# Reading a mixed surface: a nanobody against PepK

Some target sites are greasy and some are charged. This one is both. A loop offers two aromatic rings next to small polar and acidic residues, and the neighbouring strands mix oily side chains with charges of both signs. A binder has to cover the rings without leaving the polar groups unsatisfied.

The target is PepK from Sulfolobaceae, and the binder is a nanobody of 120 residues. Structures and outcomes alike are computed here, never measured, so whether any of these designs really binds is unknown.

Target sequence: MEKGLESIIKKALLEILEIYFGNSKTEKDFDKIYEDVKDSFGYARLDNIRKQLGMTEEQFYGRFREHIMKNYELIQGGQEGMILHGVLYGIIKKR

Starting binder sequence: QVQLQESGGGLVQAGGSLRLSCAASGSGISLEDAGWYRQAPGKEREQVAGISNDGRPDYADSVKGRFTISRDNDTVYLQMNSLKPEDTAVYYCAAVFTLLRRGGQKAYYWGQGTQVTVSS

In silico complex, binder last:
Amino acid sequence: MEKGLESIIKKALLEILEIYFGNSKTEKDFDKIYEDVKDSFGYARLDNIRKQLGMTEEQFYGRFREHIMKNYELIQGGQEGMILHGVLYGIIKKR
Amino acid sequence: QVQLQESGGGLVQAGGSLRLSCAASGSGISLEDAGWYRQAPGKEREQVAGISNDGRPDYADSVKGRFTISRDNDTVYLQMNSLKPEDTAVYYCAAVFTLLRRGGQKAYYWGQGTQVTVSS
Repeated sequence: MEKGLESIIKKALLEILEIYFGNSKTEKDFDKIYEDVKDSFGYARLDNIRKQLGMTEEQFYGRFREHIMKNYELIQGGQEGMILHGVLYGIIKKR
Repeated sequence: QVQLQESGGGLVQAGGSLRLSCAASGSGISLEDAGWYRQAPGKEREQVAGISNDGRPDYADSVKGRFTISRDNDTVYLQMNSLKPEDTAVYYCAAVFTLLRRGGQKAYYWGQGTQVTVSS
């Protein structure tokens, strides 16, 4: 009984921490890292941006999906990225 | 499906030259931008040279004046002159293609890499 309540509280705390860490990074933080890691033609890997922000895949793509789709061209490829209509988009270039 | 294959790597003495080639295979593609990248042991992969759709080249400062990137249709070349031991690395070709069959979507591919070793 006591372990059940402790487990519920622990899960709630972990969820709050995940939301907090996911919301602590802004679109400006994203764009700054993009500028740091893009190649000379403006192509950048999403996994590189995510890792430099120190975010998990769930945090990163959950936080930035709309920002990416609005402001960046999605390019098929890479090893990690957004899956749209069964296609992996792991590379971006600013519009 | 597009595949990129590098060739032309090998062992060369300092001051020597090598010419790398990157051939694309696939149908219904148009080469947009391409580049050569290298990764030395224990270092991050870095862009060495790039060439845009319109043929405009760009170079890292460390190779400017020694390396020349060029393209001929879907083949990309890197002429490397005056090679130095610090040029030793695995060299990768990477390119962006427009997929002509499906509305002009762009796709990014890497090659497998070719070893360049420059001995002193």

Numbering simply counts along each chain, not by an antibody scheme. On the target, the loop contributes Asp39, Ser40, Phe41 and Tyr43, while the strands contribute Glu73, Ile75, Gln76, Ile91 and Lys93. In the starting model, the binder's CDR1 and CDR2 cover the loop. Its CDR3 runs along the strands, where Lys106 forms a salt bridge with target Glu73. Each candidate below changes the working design, which is replaced only when a candidate scores above it.

## The loop at Ser40 and Phe41

What happens when a charged CDR2 residue near the loop becomes a small, neutral one, Asp58→Thr? The candidate scores level with the working design, which stays as it is. Asp58 only grazes target Ser40, whereas Thr58 forms a hydrogen bond to it. One added polar contact may simply be too small a gain to shift the prediction.

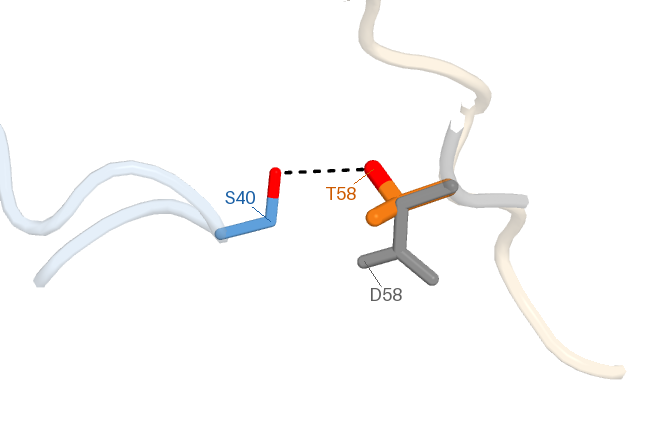
Asp58→Thr beside target Ser40, with the old side chain gray, the new one orange and the target blue. In every panel, a dashed line is a polar contact in that particular model; some don't hold up in repeat predictions, and the text doesn't count them.

Can larger, greasier side chains do more across the site, as in Asp33→Trp/Arg56→Phe/Tyr109→Leu? This candidate scores far below the working design and is dropped. In CDR1, Asp33 rests against target Phe41 and Tyr43 and hydrogen-bonds to Tyr43. Arg56 in CDR2 has no lasting contact, and Tyr109 in CDR3 just brushes Gln76. With the three substitutions, the model no longer places the binder with confidence, so there are no new contacts to interpret and no way to divide the blame.

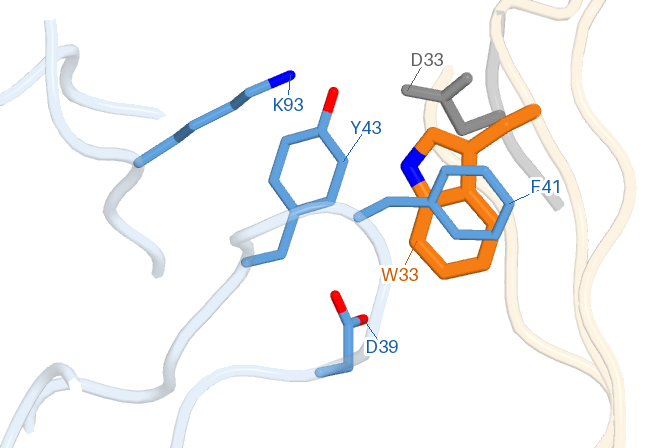
Asp33→Trp, shown with target Asp39, Phe41, Tyr43 and Lys93.

Does a long, positively charged side chain suit the CDR2 position facing Phe41, as in Ser52→Lys? It scores about the same, and the working design is kept. Ser52 sits against target Phe41, and so does Lys52. The extra length and charge find no additional partner in the model, which fits the flat result.

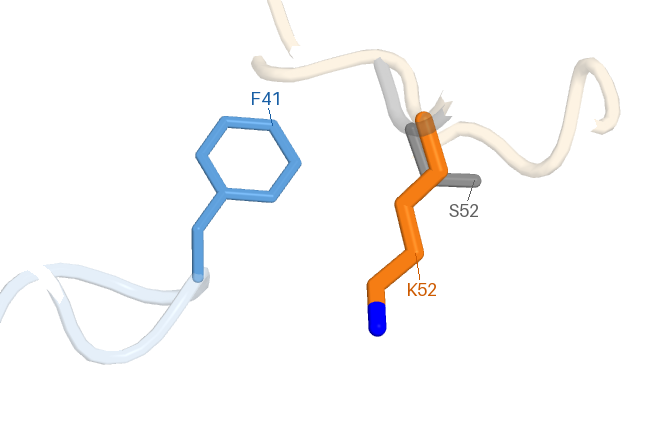
Ser52→Lys next to target Phe41.

## The strands beneath CDR3

How much does a polar side chain near the end of CDR3 matter, if Gln105→Ala trims it away? The score hardly moves, and the substitution is not carried forward. Gln105 makes only slight contact with target Tyr89, and Ala105 makes no lasting contact at all. Little is lost because little was there.

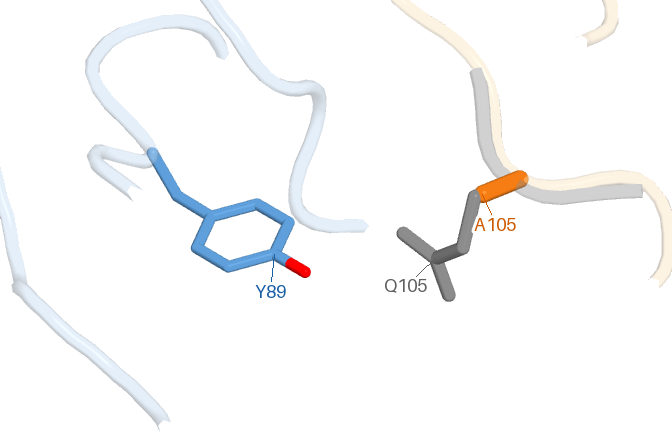
Gln105→Ala near target Tyr89.

What does a bigger aromatic do in the middle of the strand contact, with Tyr108→Trp? This candidate scores above the working design and replaces it. Tyr108 packs against target Ile91, while its backbone hydrogen-bonds to the backbone of Gln76. Trp108 keeps both contacts and also reaches Tyr43, and Asp58 now settles against Ser40. The broader aromatic surface probably suits a patch made of one ring and one oily side chain.

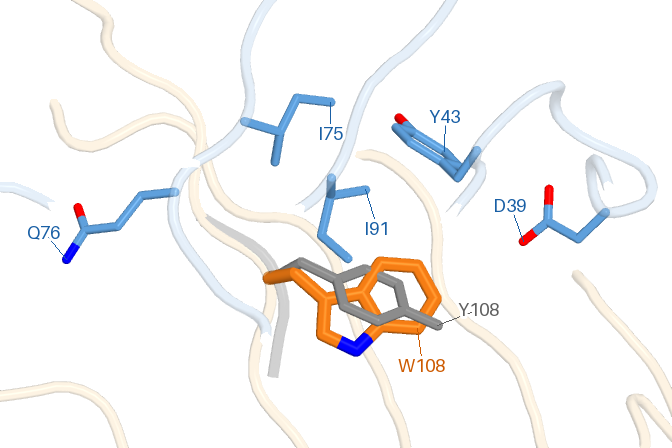
Tyr108→Trp among target Asp39, Tyr43, Ile75, Gln76 and Ile91.

## CDR1 and CDR2 over the loop

Is there room for a little more bulk in CDR1, with Ala34→Val? The candidate scores on a par with the working design, which stands. Ala34 lightly touches target Phe41, and Val34 does no more. Elsewhere, Lys106 loses its packing against Glu73. The added methyl groups seem to gain nothing at the ring.

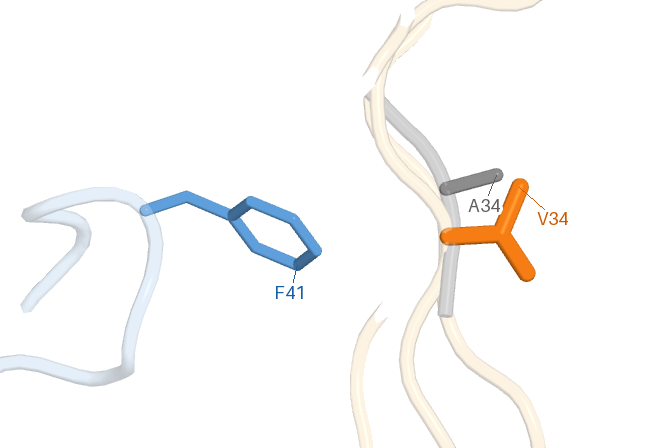
Ala34→Val close to target Phe41.

Does Asp58→Thr behave differently now that Trp108 is in place? Again it scores level, and Asp58 stays. Both side chains pack against target Ser40, and Thr58 adds a hydrogen bond to it. At the same time, Ser52 loses its contact with Phe41, so a gain and a loss may cancel out.

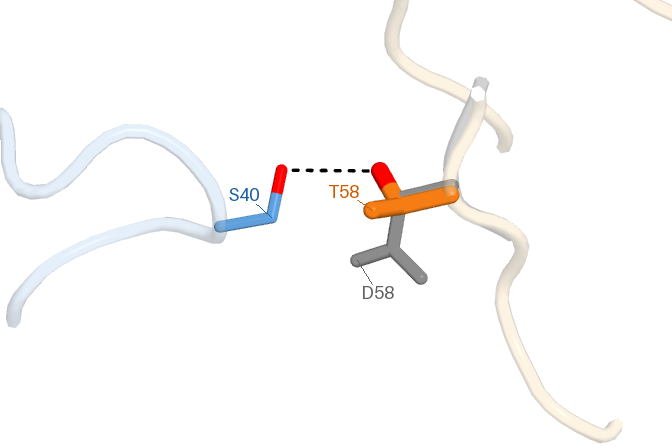
Asp58→Thr beside target Ser40, in the design carrying Trp108.

Can CDR1 swap its charge for an oily side chain, Asp33→Leu? The result is another near tie, and the working design is unchanged. Leu33 still packs against target Phe41 and Tyr43 but gives up the hydrogen bond to Tyr43. Meanwhile, Asp58 gains a hydrogen bond to Ser40 and packing on Phe41. Those new contacts may make up for the lost one.

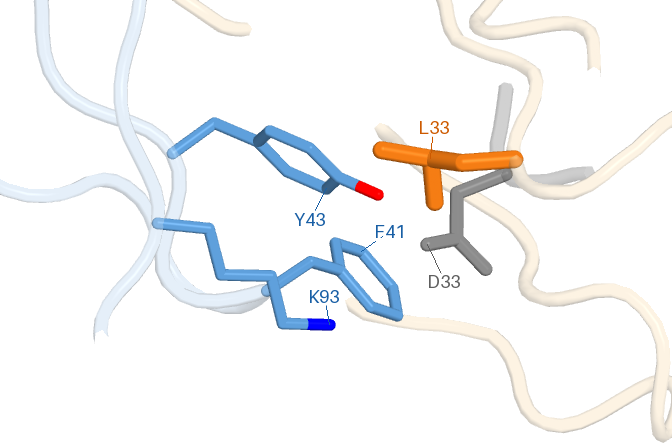
Asp33→Leu with target Phe41, Tyr43 and Lys93.

What if the surface over the loop is reshaped at three points, Ala34→Pro/Gly50→Tyr/Asp58→Glu? This candidate falls far below the working design and is discarded. Ala34 and Gly50 only skim target Phe41, and Asp58 packs against Ser40. Afterwards, the model has no confident placement to examine. Proline stiffens a backbone and tyrosine is far bulkier than glycine, so either could disturb the fit, but the trial cannot say which substitution matters.

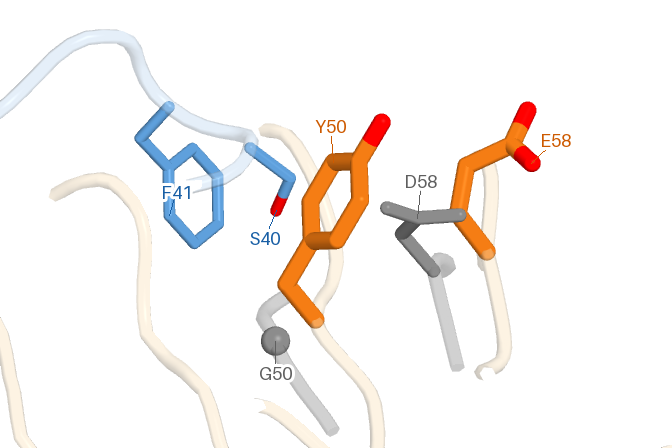
Gly50→Tyr and Asp58→Glu near target Ser40 and Phe41.

## Position 108 and the CDR2 face

Can a small polar residue hold the place of the tryptophan, with Trp108→Thr? It scores far below, and Trp108 remains. The tryptophan packs against target Tyr43 and Ile91 and hydrogen-bonds through its backbone to Gln76. With Thr108, confidence in the binding pose is gone. A likely reason is that threonine is too small, and not aromatic, to cover the same oily surface.

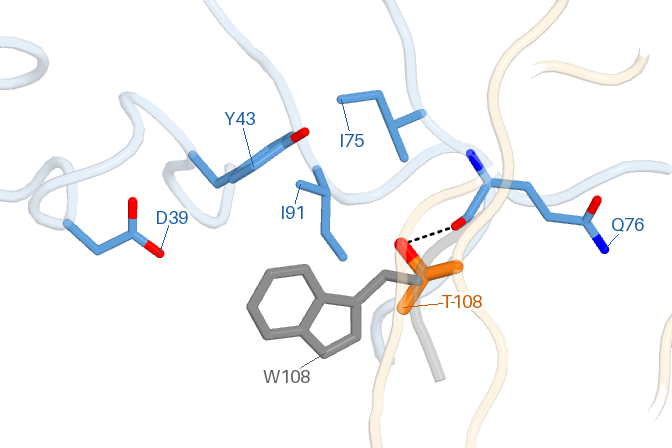
Trp108→Thr among target Asp39, Tyr43, Ile75, Gln76 and Ile91.

How does CDR2 respond to three changes of polarity at once, Ile51→Gln/Ser52→Leu/Asp58→Asn? The score is about the same, so none of them is adopted. Gln51 grazes target Phe41 just as Ile51 does, Leu52 packs on that ring as Ser52 does, and Asn58 stays against Ser40 in place of Asp58. An unchanged set of contacts matches an unchanged score.

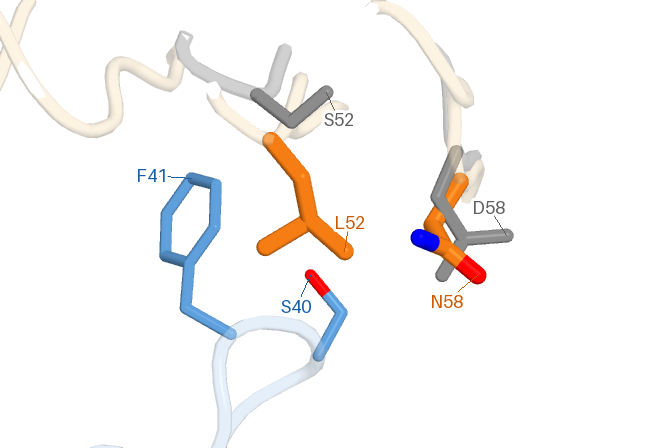
Ser52→Leu and Asp58→Asn beside target Ser40 and Phe41.

## The outer arm of CDR3

Would an aromatic ring serve better than leucine further out on CDR3, with Leu99→Phe? The candidate scores below the working design and is not kept. Leu99 lightly touches target Gln76, while Phe99 has no steady contact, and Lys106 loses its packing on Glu73. The larger ring may fit poorly here, though such small changes in contact explain the drop only in part.

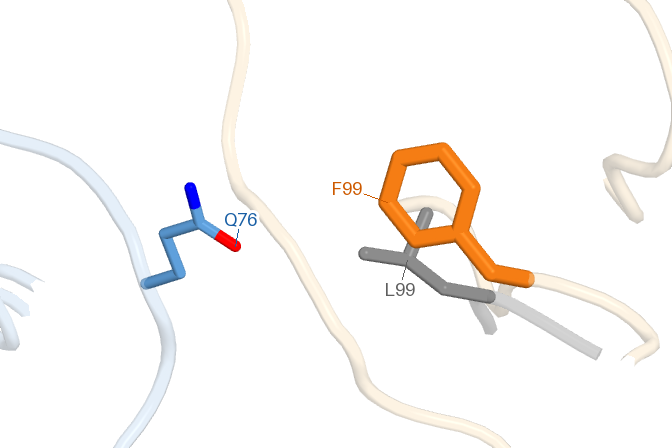
Leu99→Phe near target Gln76.

What changes if a charged CDR3 residue becomes neutral but stays polar, Arg102→Gln? This one scores above the working design and takes its place. Arg102 has no lasting target contact, and Gln102 gains only a slight touch on target Gln76. Removing a positive charge that had no partner may help, but the contacts alone do not account for the gain.

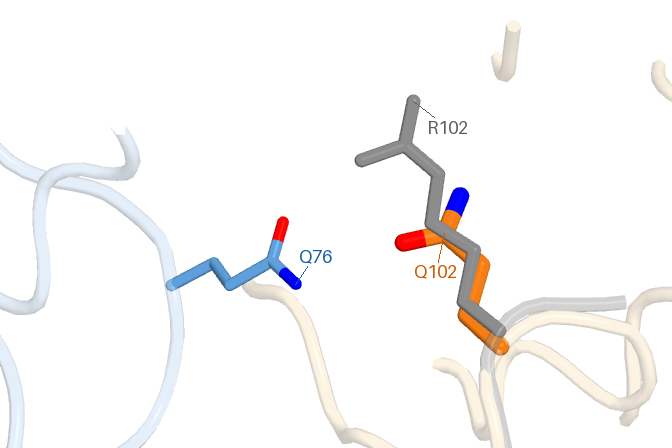
Arg102→Gln close to target Gln76.

## The rim of the interface

What do three small trims do together, Pro57→Thr/Asp58→Thr/Gln105→Ala? The candidate scores above the working design and becomes the new one. Thr58 keeps the packing on target Ser40 and adds a hydrogen bond. Ala105 gives up a hydrogen bond that Gln105 makes to Tyr89, and now brushes Gln76. Position 57 touches nothing before or after. Asp58→Thr and Gln105→Ala each left the score flat when tried alone in earlier designs, so the gain belongs to the set and not to any one member.

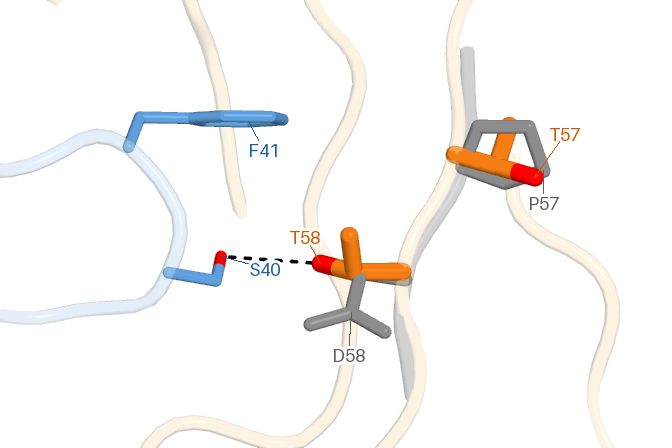
Pro57→Thr and Asp58→Thr near target Ser40 and Phe41.

Does the acidic residue beside Asp33 in CDR1 matter, if Glu32→Leu removes its charge? The score barely changes, and Glu32 is retained. Neither side chain has a steady contact with the target, which fits a position that contributes little.

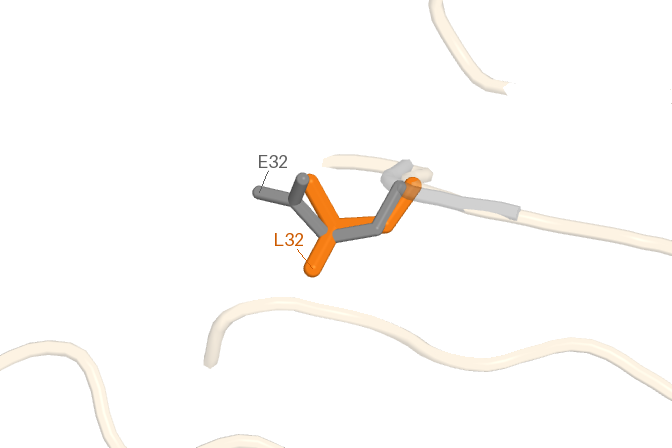
Glu32→Leu in CDR1, with no target residue close enough to be drawn.

And if that change is joined by two more, Glu32→Leu/Ala34→Val/Asn53→Gly? Now the candidate scores below the working design and is set aside. Leu32 grazes target Tyr43, Val34 touches Phe41 as lightly as Ala34 does, and position 53 has no steady contact either way. The contacts do not explain the drop. The first two substitutions each scored level alone, the second in an earlier design, so Asn53→Gly or the combination is suspect, but neither is isolated.

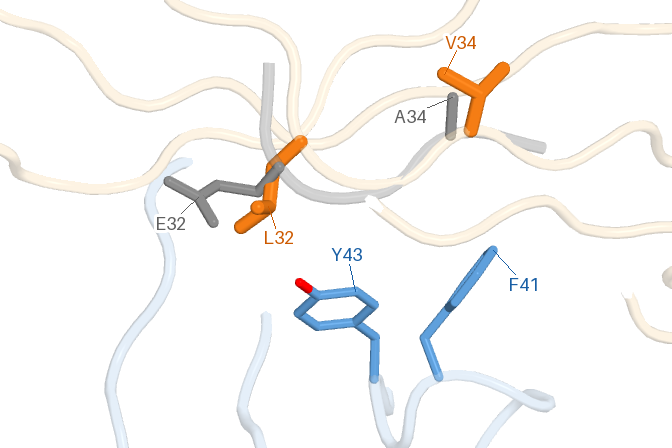
Glu32→Leu and Ala34→Val with target Phe41 and Tyr43.

## The patch between Tyr43 and Ile91

Is any aromatic ring enough at the centre of CDR3, with Trp108→Phe? This candidate scores below the working design, so the tryptophan stays. Phe108 keeps the backbone hydrogen bond to target Gln76 and the packing on Ile91 but loses Tyr43. The smaller ring probably covers too little of the patch.

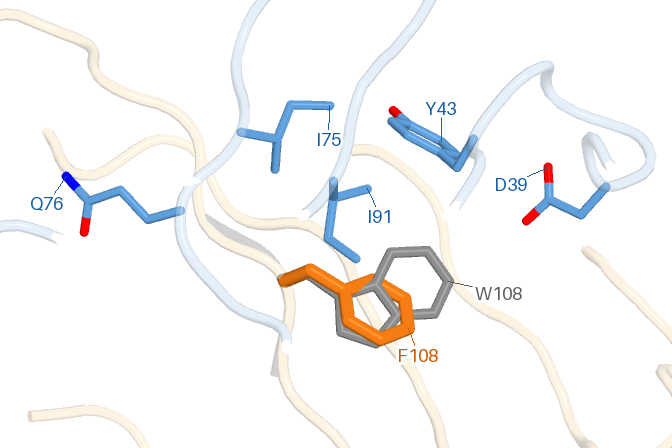
Trp108→Phe among target Asp39, Tyr43, Ile75, Gln76 and Ile91.

What if the same ring comes with two other changes, Ala34→Val/Gln102→Ser/Trp108→Phe? The score lands far below, and the working design is kept. Phe108 again misses target Tyr43. Gln102 hydrogen-bonds to target Gln76, but Ser102 has no steady contact, and Ala107 loses its packing on Gln76. Serine's shorter side chain may not reach, though its share of the drop cannot be separated from the others.

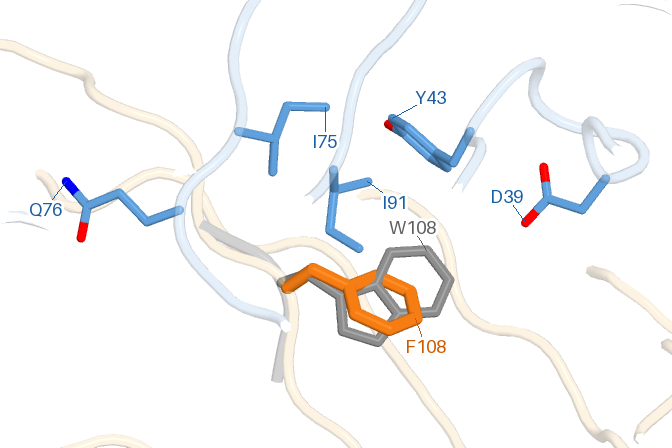
Trp108→Phe, made alongside two other substitutions, with target Asp39, Tyr43, Ile75, Gln76 and Ile91.

## What this site wants from a binder

The overall best is the design carrying Thr57, Thr58, Gln102, Ala105 and Trp108. It scores far above the start, with moderate confidence in its modelled interface.

Final binder sequence: QVQLQESGGGLVQAGGSLRLSCAASGSGISLEDAGWYRQAPGKEREQVAGISNDGRTTYADSVKGRFTISRDNDTVYLQMNSLKPEDTAVYYCAAVFTLLRQGGAKAWYWGQGTQVTVSS

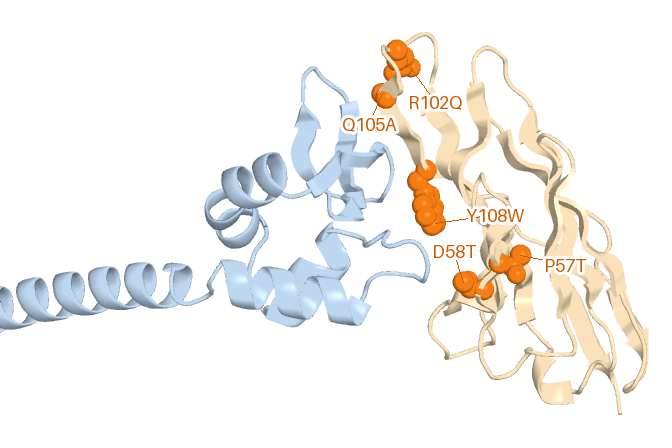
The whole final complex, with the target pale blue, the binder pale orange and the side chains that differ from the start as orange spheres.

The clearest lesson is at position 108. The predictions favor tryptophan, which spans target Tyr43 and Ile91. Tyrosine and phenylalanine score lower, and threonine far lower. Beside it, Lys106 pairs its positive charge with target Glu73, though no candidate tests that residue directly.

At 102, a neutral, polar glutamine is favored over arginine. Serine appears only in a combination that scores poorly, so its own effect is open. At 99, leucine is favored over phenylalanine.

Over the loop, the predictions are more forgiving. Position 52 accepts serine, lysine or leucine against Phe41. Position 58 needs something that can sit against Ser40, and threonine does so with an added hydrogen bond, but its benefit shows only alongside the changes at 57 and 105. At 33, aspartate and leucine score alike, while tryptophan appears only in a failed trio.

What to avoid, as far as these predictions go, is shrinking the side chain at 108 or making several bulky or stiffening changes around the loop at once.